# Reading a nanobody interface, swap by swap

The target is the RQC P-site tRNA stabilizing factor from Clostridia, and the binder is a nanobody. Residues are numbered sequentially along each chain shown, not by an antibody scheme.

Target sequence: MRLDKFLKVSRIIKRRSVANELCDGGRVAVNGRTAKASYKVEVGDNIVVTIGDRVDSFEVLSTVERPGKEAAALMFKKV

Starting binder sequence: EVQLVESGGGLVQAGGSLRLSCVASGINIEKAYMAWYRQPPGNERDWVATIFRDLLFYADSVKGRFTVSRDNAKNTLYLQMNSLEPEDTATYYCWDMKHQIWGQGTLVTVSS

The predicted pose of the binder on its target:
């Protein structure tokens, strides 16, 4: 699953276009390295997102394609 | 304003060690997402290592040889480089993700 899609379907980022812009702006890192929106997310990846003053870190738990709201919240854990 | 100042570069023989420093001002490095990058002569910047809180990540090419650490009292990020190889020759940069800023860089030359 693409990184921008993962951020959107997991509901970490509300809109895919915003997730894409954050990746292109170097605001998203995977396993310590900034990643492009096209990065293929895998289970166990650590994702860091920076928005303004906020820096949040997540571990990827699943990459299901069409999660409902409850399943989306289970795609990651905040670390 | 936020500033990053690298130091500690120099000429070292292969197999040697060097410790780089990045003094930060205008940010609290304890909470910052910070990384080391390097730019070999004539090449693009390559990611080396990252520190964020207690999370540490290293590029495969430097694992086991390089160590990132910080001294919160001095607001300083360190890169300890051991078992240096000629391929480690580069200008090393400190980077802060939040502000998207780089230091001026410090040159490391590893001679065979």
């Amino acid at each position: 699953m693409r990184l921008d899609k993962f951020l959107k379907v997991s509901r970490i980022i509300k809109r895919r276009s915003v997730a894409n812009e954050l990746c292109d702006g170097g605001r998203v890192a995977v396993n310590g390295r900034t990643a492009k929106a096209s990065y293929k997310v895998e289970v166990g990846d650590n994702i860091v997102v920076t928005i303004g003053d906020r820096v949040d870190s997540f571990e990827v738990l699943s990459t299901v394609e069409r999660p409902g709201k409850e399943a989306a919240a289970l795609m990651f854990k905040k670390v | 304003e936020v500033q990053l100042v690298e130091s500690g570069g120099g000429l070292v023989q292969a197999g040697g060690s060097l410790r780089l420093s990045c003094v930060a001002s205008g940010i609290n490095i304890e909470k910052a997402y910070m990384a080391w990058y390097r730019q070999p002569p004539g090449n693009e910047r390559d990611w080396v290592a990252t520190i964020f809180r207690d999370l540490l990540f290293y590029a495969d090419s430097v694992k086991g040889r390089f160590t990132v650490s910080r001294d919160n009292a001095k607001n300083t990020l360190y890169l300890q480089m051991n078992s240096l190889e000629p391929e480690d020759t580069a200008t090393y940069y400190c980077w802060d993700m939040k502000h998207q800023i780089w230091g001026q860089g410090t040159l490391v030359t590893v001679s065979s």

Every structure and every effect described here is computed, the effects by comparing a structure prediction model's interface scores between designs; nothing was measured in a lab.

## Where CDR1 and CDR2 meet G32

The first trial pairs two swaps, Y33S in CDR1 and T50P in CDR2. In the starting design, the binder's Y33 lies against the target's A29, G32 and V48, and its side chain hydrogen-bonds to the backbone of G32. The binder's T50 also touches G32 and bonds to its backbone through its side chain. If Y33S and T50P are applied to the binder, binding is predicted to go down, and by a wide margin. The model can't place either new residue reliably. Together the swaps remove a large ring and two hydrogen-bonding side chains, a plausible cause, though the pair can't be split. The starting design remains the running best.

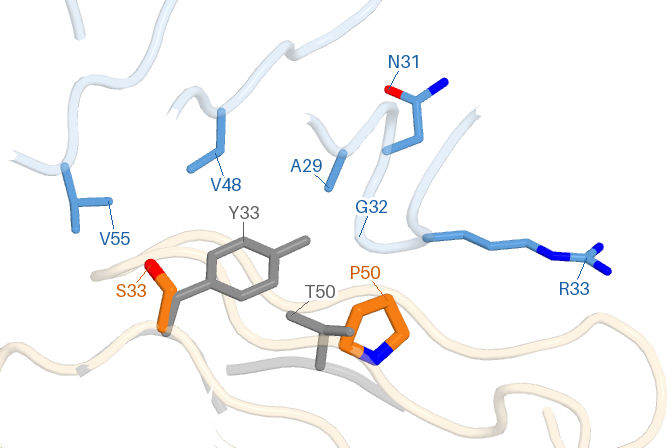
Y33S and T50P laid onto the earlier pose, with the old side chains in gray, the new ones in orange and target residues including A29, G32 and V48 in blue. The close-ups each come from a single predicted structure, whose polar contacts are dashed; the discussion ignores those that don't recur across predictions.

The next trial is T50Q alone, at the same CDR2 threonine beside G32. Relative to the running best, T50Q makes the binder a poorer predicted binder of the target. Q50 has no dependable position in the model. Glutamine is still polar but considerably longer, so the likely problem is size. The running best stays.

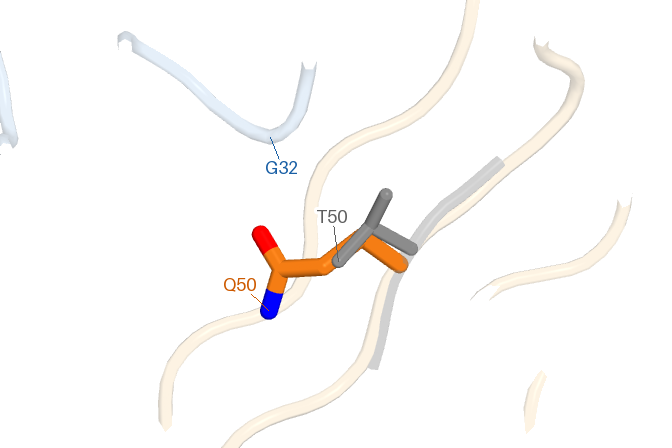
T50Q beside the target's G32.

## The CDR2 flank: positions 57 and 55

F57Y comes next. The binder's F57, late in CDR2, rests its ring on the target's N31, G32 and N46. Once the F57Y variant is considered, binding of the binder to the target is expected to decrease relative to the running best. The new tyrosine isn't placed with confidence. It differs from phenylalanine only by a hydroxyl, so the added polar group is the probable cost. The swap is dropped.

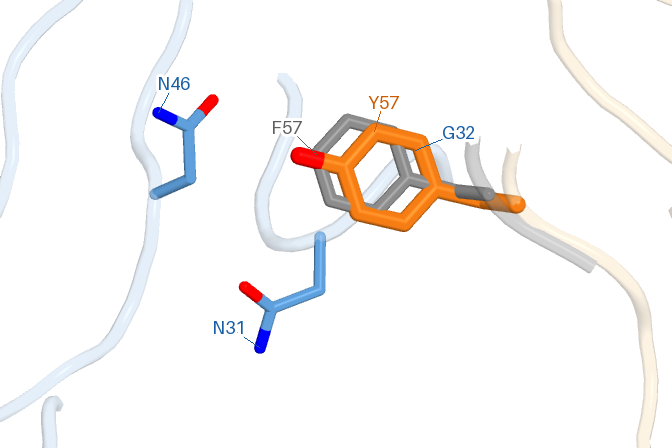
F57Y near the target's N31, G32 and N46.

L55Q is a swap two positions earlier in CDR2, where the binder's leucine only grazes the target's N46 and S57. L55Q leaves the binder a stronger predicted binder. Q55 now hydrogen-bonds to S57. The inference is simple: those neighbors are polar, and glutamine can bond with them where leucine can't. L55Q is carried forward.

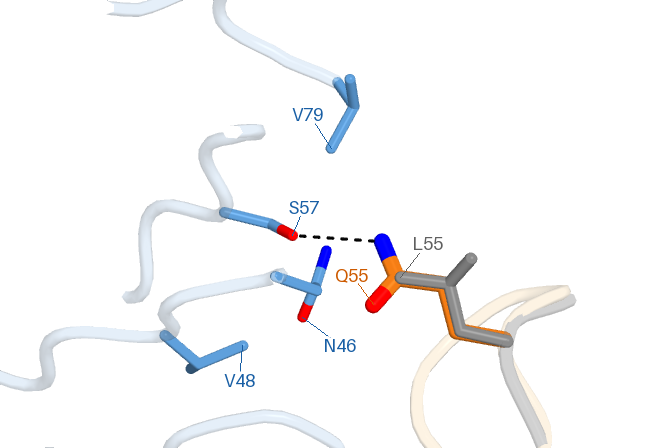
L55Q near the target's N46, V48, S57 and V79.

F57W returns to the binder's F57, still resting on N31, G32 and N46. The modeled interaction between the target and the F57W variant suffers. The tryptophan touches the same three target residues, so the contacts don't explain the drop. The running best keeps its phenylalanine.

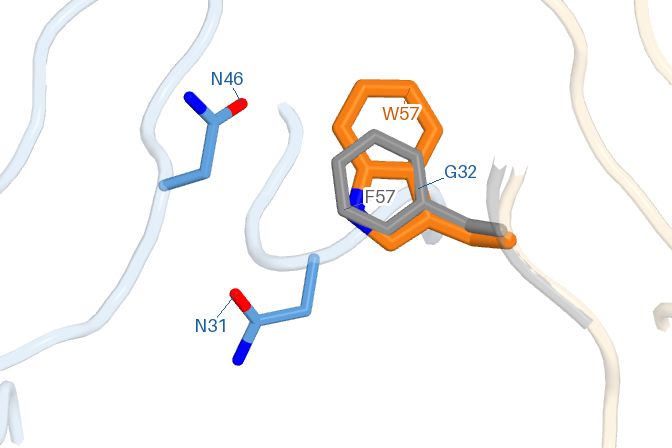
F57W against the target's N31, G32 and N46.

## From CDR1 to CDR3 and back

I29V sits in CDR1, at a residue with no lasting contact with the target. What is modeled in this case is I29V, and it appears to enhance predicted binding to the target. V29 doesn't touch the target either, so the contacts offer no reason; an indirect effect through the loop is possible but unproven. I29V joins the running best.

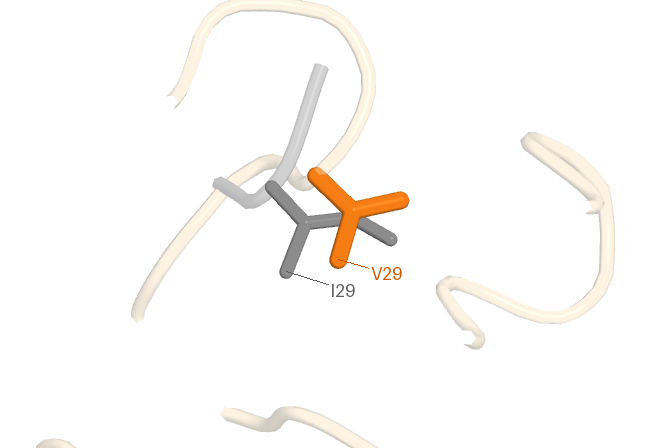
I29V in CDR1, with no target residue close enough to be drawn.

Q100D moves to CDR3. The binder's Q100 lies along the target's R27, and its side chain hydrogen-bonds to the backbone of G26. If Q100D is applied to the binder, binding is predicted to go down sharply. D100 has no trustworthy position. Aspartate is shorter than glutamine, which may put G26 out of reach, and its negative charge near R27 evidently doesn't compensate in the model. The swap is not kept.

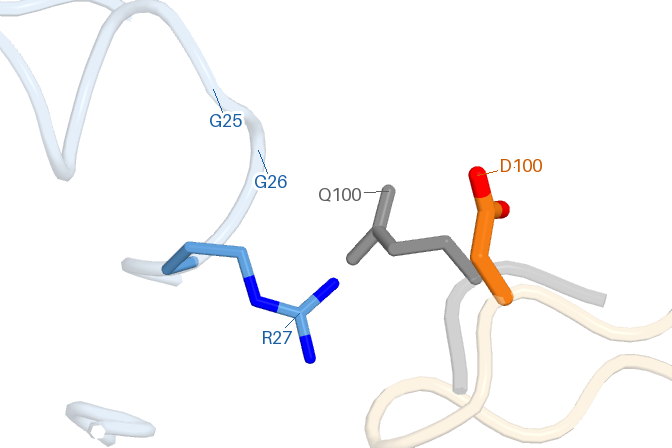
Q100D near the target's G25, G26 and R27.

Y33F returns to CDR1, where the binder's tyrosine touches A29, G32 and V48 and bonds to the backbone of G32. Relative to the running best, Y33F makes the binder a better predicted binder of the target. F33 keeps all three contacts and gives up the hydrogen bond, while the binder's F52 gains contact with the target's V48. The hydroxyl was probably costing more than its bond returned. Y33F is carried forward.

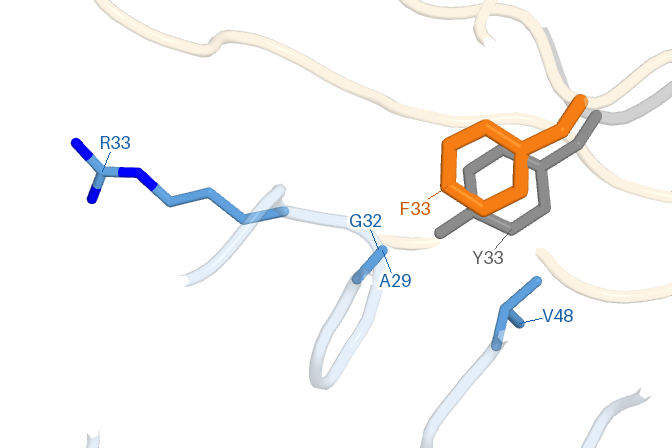
Y33F near the target's A29, G32, R33 and V48.

## Position 52 and its neighbors

Two CDR2 swaps arrive together, F52S and F57Y. In the running best, the binder's F52 sits against the target's V48 and V55, and F57 against N31, G32 and N46. Once the double variant is considered, binding of the binder to the target is expected to decrease greatly relative to the running best. S52 has no lasting contact, and Y57 loses N46. Hydrogen bonds made by the binder's R53, Q55 and M97 vanish too. Losing a large greasy ring beside two valines is a likely contributor, but the trial doesn't separate the swaps. Neither is kept.

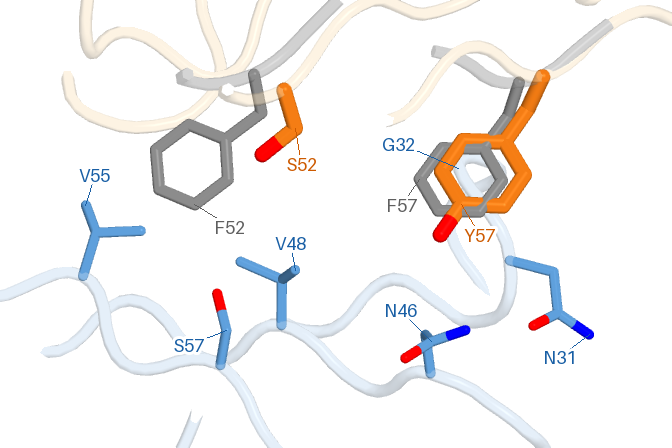
F57Y and F52S near target residues including N31, G32, V48 and V55.

M97E is in CDR3. The binder's M97 covers the target's R27, V28 and A29, and its backbone hydrogen-bonds to R27. M97E leaves the binder a much weaker predicted binder. E97 can't be placed reliably. A charged side chain is a poor match for V28 and A29, and the nearby positive charge of R27 doesn't appear to rescue it. Methionine stays.

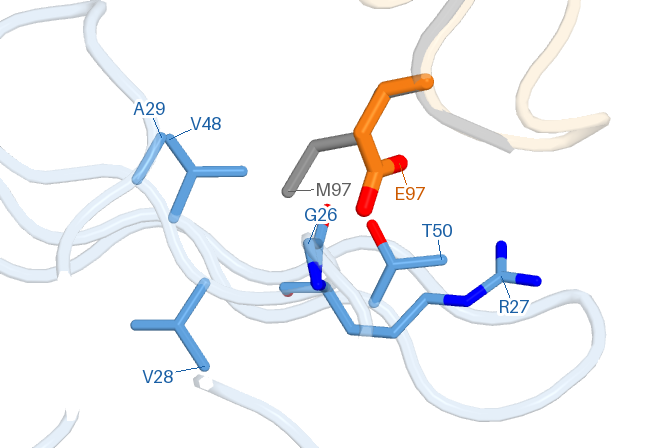
M97E laid onto the earlier pose, near target residues including R27, V28 and A29.

F33Y and Q55L together restore two starting residues. In the running best, the binder's F33 touches A29, G32 and V48, and Q55 bonds to S57. The modeled interaction between the target and this double variant suffers badly. Y33 regains its bond to the backbone of G32, but L55 merely brushes N46 and S57, and F52 loses V48. That agrees with the earlier gains from L55Q and Y33F, without showing which reversal costs more. The running best is unchanged.

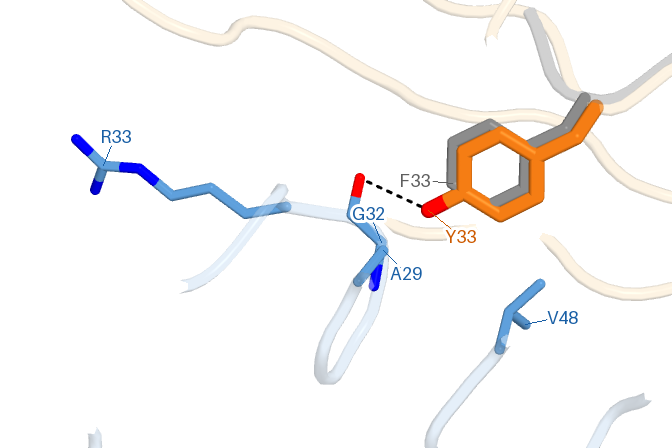
F33Y near the target's A29, G32, R33 and V48.

F33I replaces the same CDR1 ring, still against A29, G32 and V48, with a branched greasy side chain. What is modeled in this case is F33I, and it appears to impair predicted binding to the target. I33 reaches only V48, although F52 picks up S57. Isoleucine is smaller and lacks the flat ring, which probably explains the lost coverage. F33 stays.

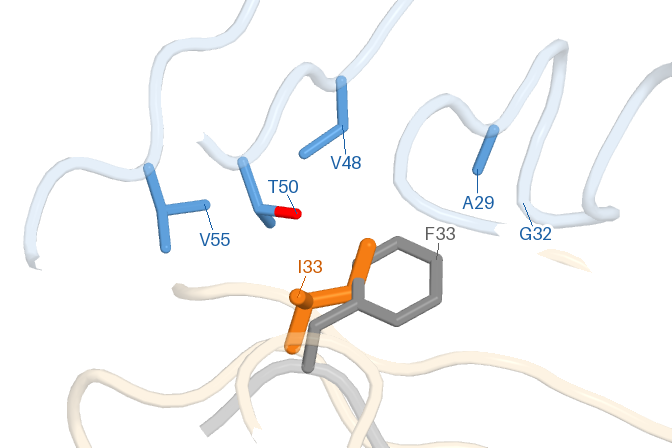
F33I near target residues including A29, G32, V48 and V55.

N28D and F57W are modeled together. The binder's N28, in CDR1, has no steady contact with the target; F57 rests on N31, G32 and N46. If N28D and F57W are applied to the binder, binding is predicted to stay about flat. D28 remains out of contact, and W57 touches the same three residues as before. F57W looked harmful on an earlier background, so its cost may depend on context. Neither swap is carried forward.

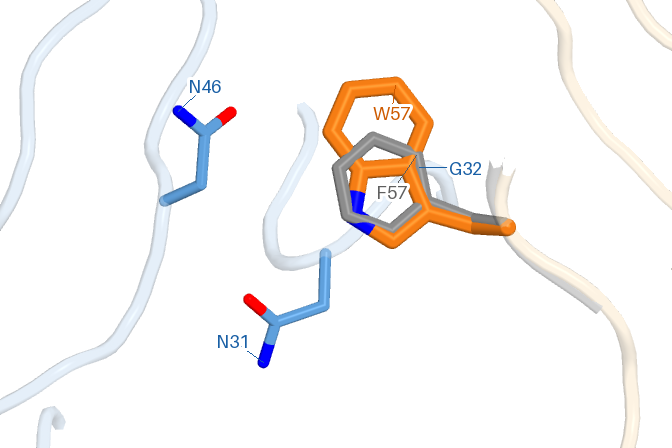
F57W against the target's N31, G32 and N46.

N28D alone follows, at that same contact-free CDR1 position. Relative to the running best, N28D makes the binder a roughly equivalent predicted binder of the target. D28 still touches nothing on the target, which fits a neutral result. The running best stays.

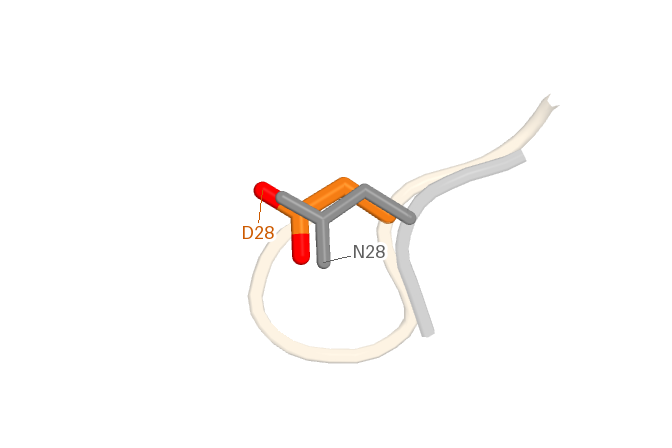
N28D in CDR1, with no target residue close enough to be drawn.

F52L exchanges the CDR2 ring lying against the target's V48 and V55 for leucine. Once the F52L variant is considered, binding of the binder to the target is expected to decrease greatly relative to the running best. The predicted pose changes, with L52 now against the target's V18 and L22. Leucine is greasy too, so the missing bulk or aromatic ring is the likelier issue. F52 stays.

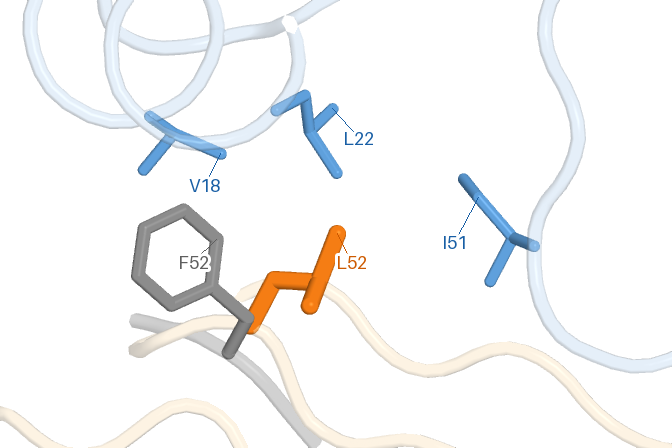
F52L in the new pose with the old binder laid onto it, near the target's V18, L22 and I51.

## CDR3 and the 33/52 pair

Q100R revisits the CDR3 glutamine that bonds to the backbone of G26 and lies along R27. Q100R leaves the binder a much weaker predicted binder. R100 bonds to the backbone of G25 instead and brings a second positive charge close to the target's R27, a likely source of repulsion. The hydrogen bond from M97's backbone to R27 is also lost. Glutamine remains.

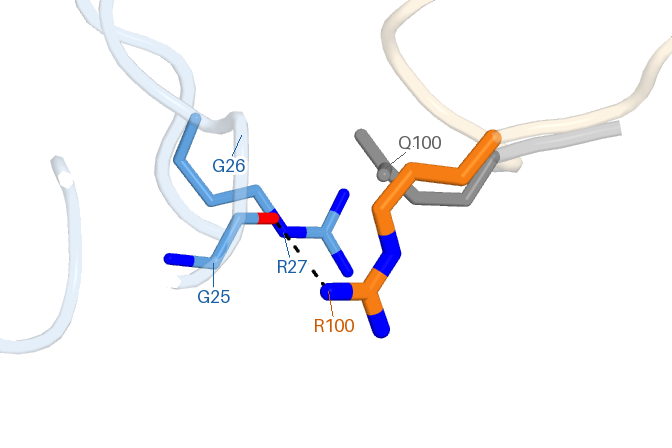
Q100R near the target's G25, G26 and R27.

F33P and F52Y are made together, in CDR1 and CDR2. The binder's F33 touches A29, G32 and V48; its F52 touches V48 and V55. The modeled interaction between the target and the F33P, F52Y variant benefits. P33 now meets the target's T50 and V55, and Y52 keeps V55. M97 gains T50 and K98 gains V55, yet R53 and M97 lose hydrogen bonds and K98 loses its salt bridge with D53. This mixed ledger doesn't explain the gain, and neither swap can claim it alone. Both are carried forward.

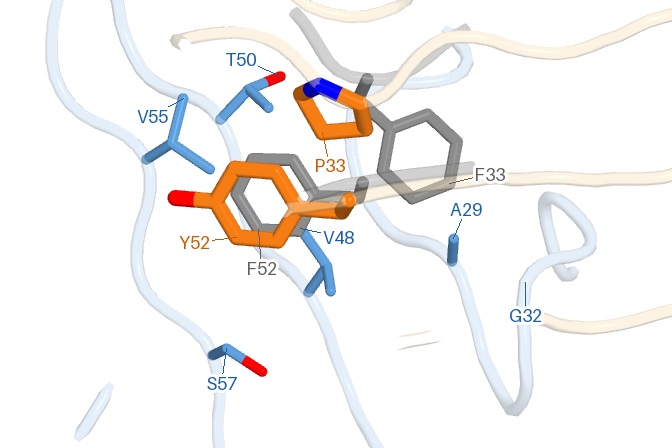
F33P and F52Y near target residues including A29, V48, T50 and V55.

R53Q and M97N come as a pair. The binder's R53, in CDR2, has only marginal contact with V79, while M97 covers the target's R27, V28, A29 and T50. What is modeled in this case is R53Q with M97N, and it appears to impair predicted binding to the target severely. Neither new residue is placed with confidence. Asparagine is shorter and more polar than methionine, a plausible problem beside V28 and A29, but the pair leaves the blame unassigned. The running best stays.

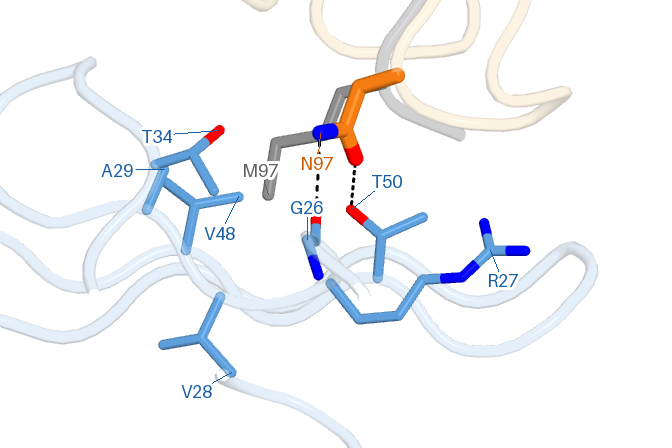
M97N near target residues including R27, V28, A29 and T50.

M97L tests a greasy replacement at the same CDR3 position, against the same four target residues. If M97L is applied to the binder, binding is predicted to go down substantially. L97 keeps only T50, and P33 loses its contact with T50. A new hydrogen bond from the binder's Y37 to T34, and contact between Y52 and V48, don't make up for it. Leucine is shorter than methionine, so reach probably matters here. The swap is dropped.

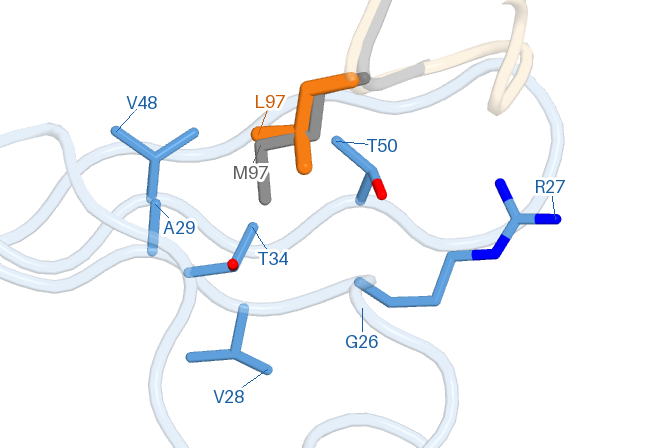
M97L near target residues including R27, V28, A29 and T50.

The overall best is therefore the design carrying V29, P33, Y52 and Q55, predicted to bind far better than the starting design.

Final binder sequence: EVQLVESGGGLVQAGGSLRLSCVASGINVEKAPMAWYRQPPGNERDWVATIYRDQLFYADSVKGRFTVSRDNAKNTLYLQMNSLEPEDTATYYCWDMKHQIWGQGTLVTVSS

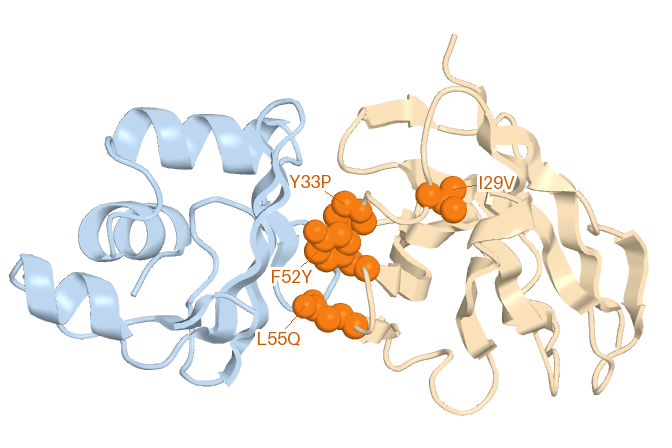
The whole final complex, with the target in pale blue, the binder in pale orange and the side chains that differ from the start as orange spheres.

## What this target wants from a binder

The predictions favor a long, uncharged, greasy side chain at position 97, covering the target's R27, V28, A29 and T50. Methionine does this; glutamate and leucine each fail alone, and asparagine fails alongside R53Q. At position 100 they favor glutamine, which reaches the backbone of G26 beside R27. Both a shorter negative side chain and a longer positive one cost a great deal.

In CDR2, position 52 appears to need an aromatic ring near V55. Leucine is much worse, serine fails in a pair, and tyrosine succeeds in one. Position 50 favors a compact threonine bonding to the backbone of G32. Position 55 favors a polar side chain facing N46 and S57. Position 57 suits phenylalanine best so far: tyrosine looks unfavorable, and tryptophan ranges from harmful to neutral depending on background.

Position 33 is subtler. Phenylalanine is predicted to beat both tyrosine and isoleucine, so a hydrogen bond to G32 isn't needed there. Proline is in the best design, but only tested with F52Y, so its own contribution is unknown.

Outside the contact area, I29V helps for no visible reason and N28D changes little. W47, W95 and K98 also touch the target in the final model, but no swap tested them. The main things to avoid, on these predictions, are charge at positions 97 and 100, loss of the ring at 52, and extra length at 50.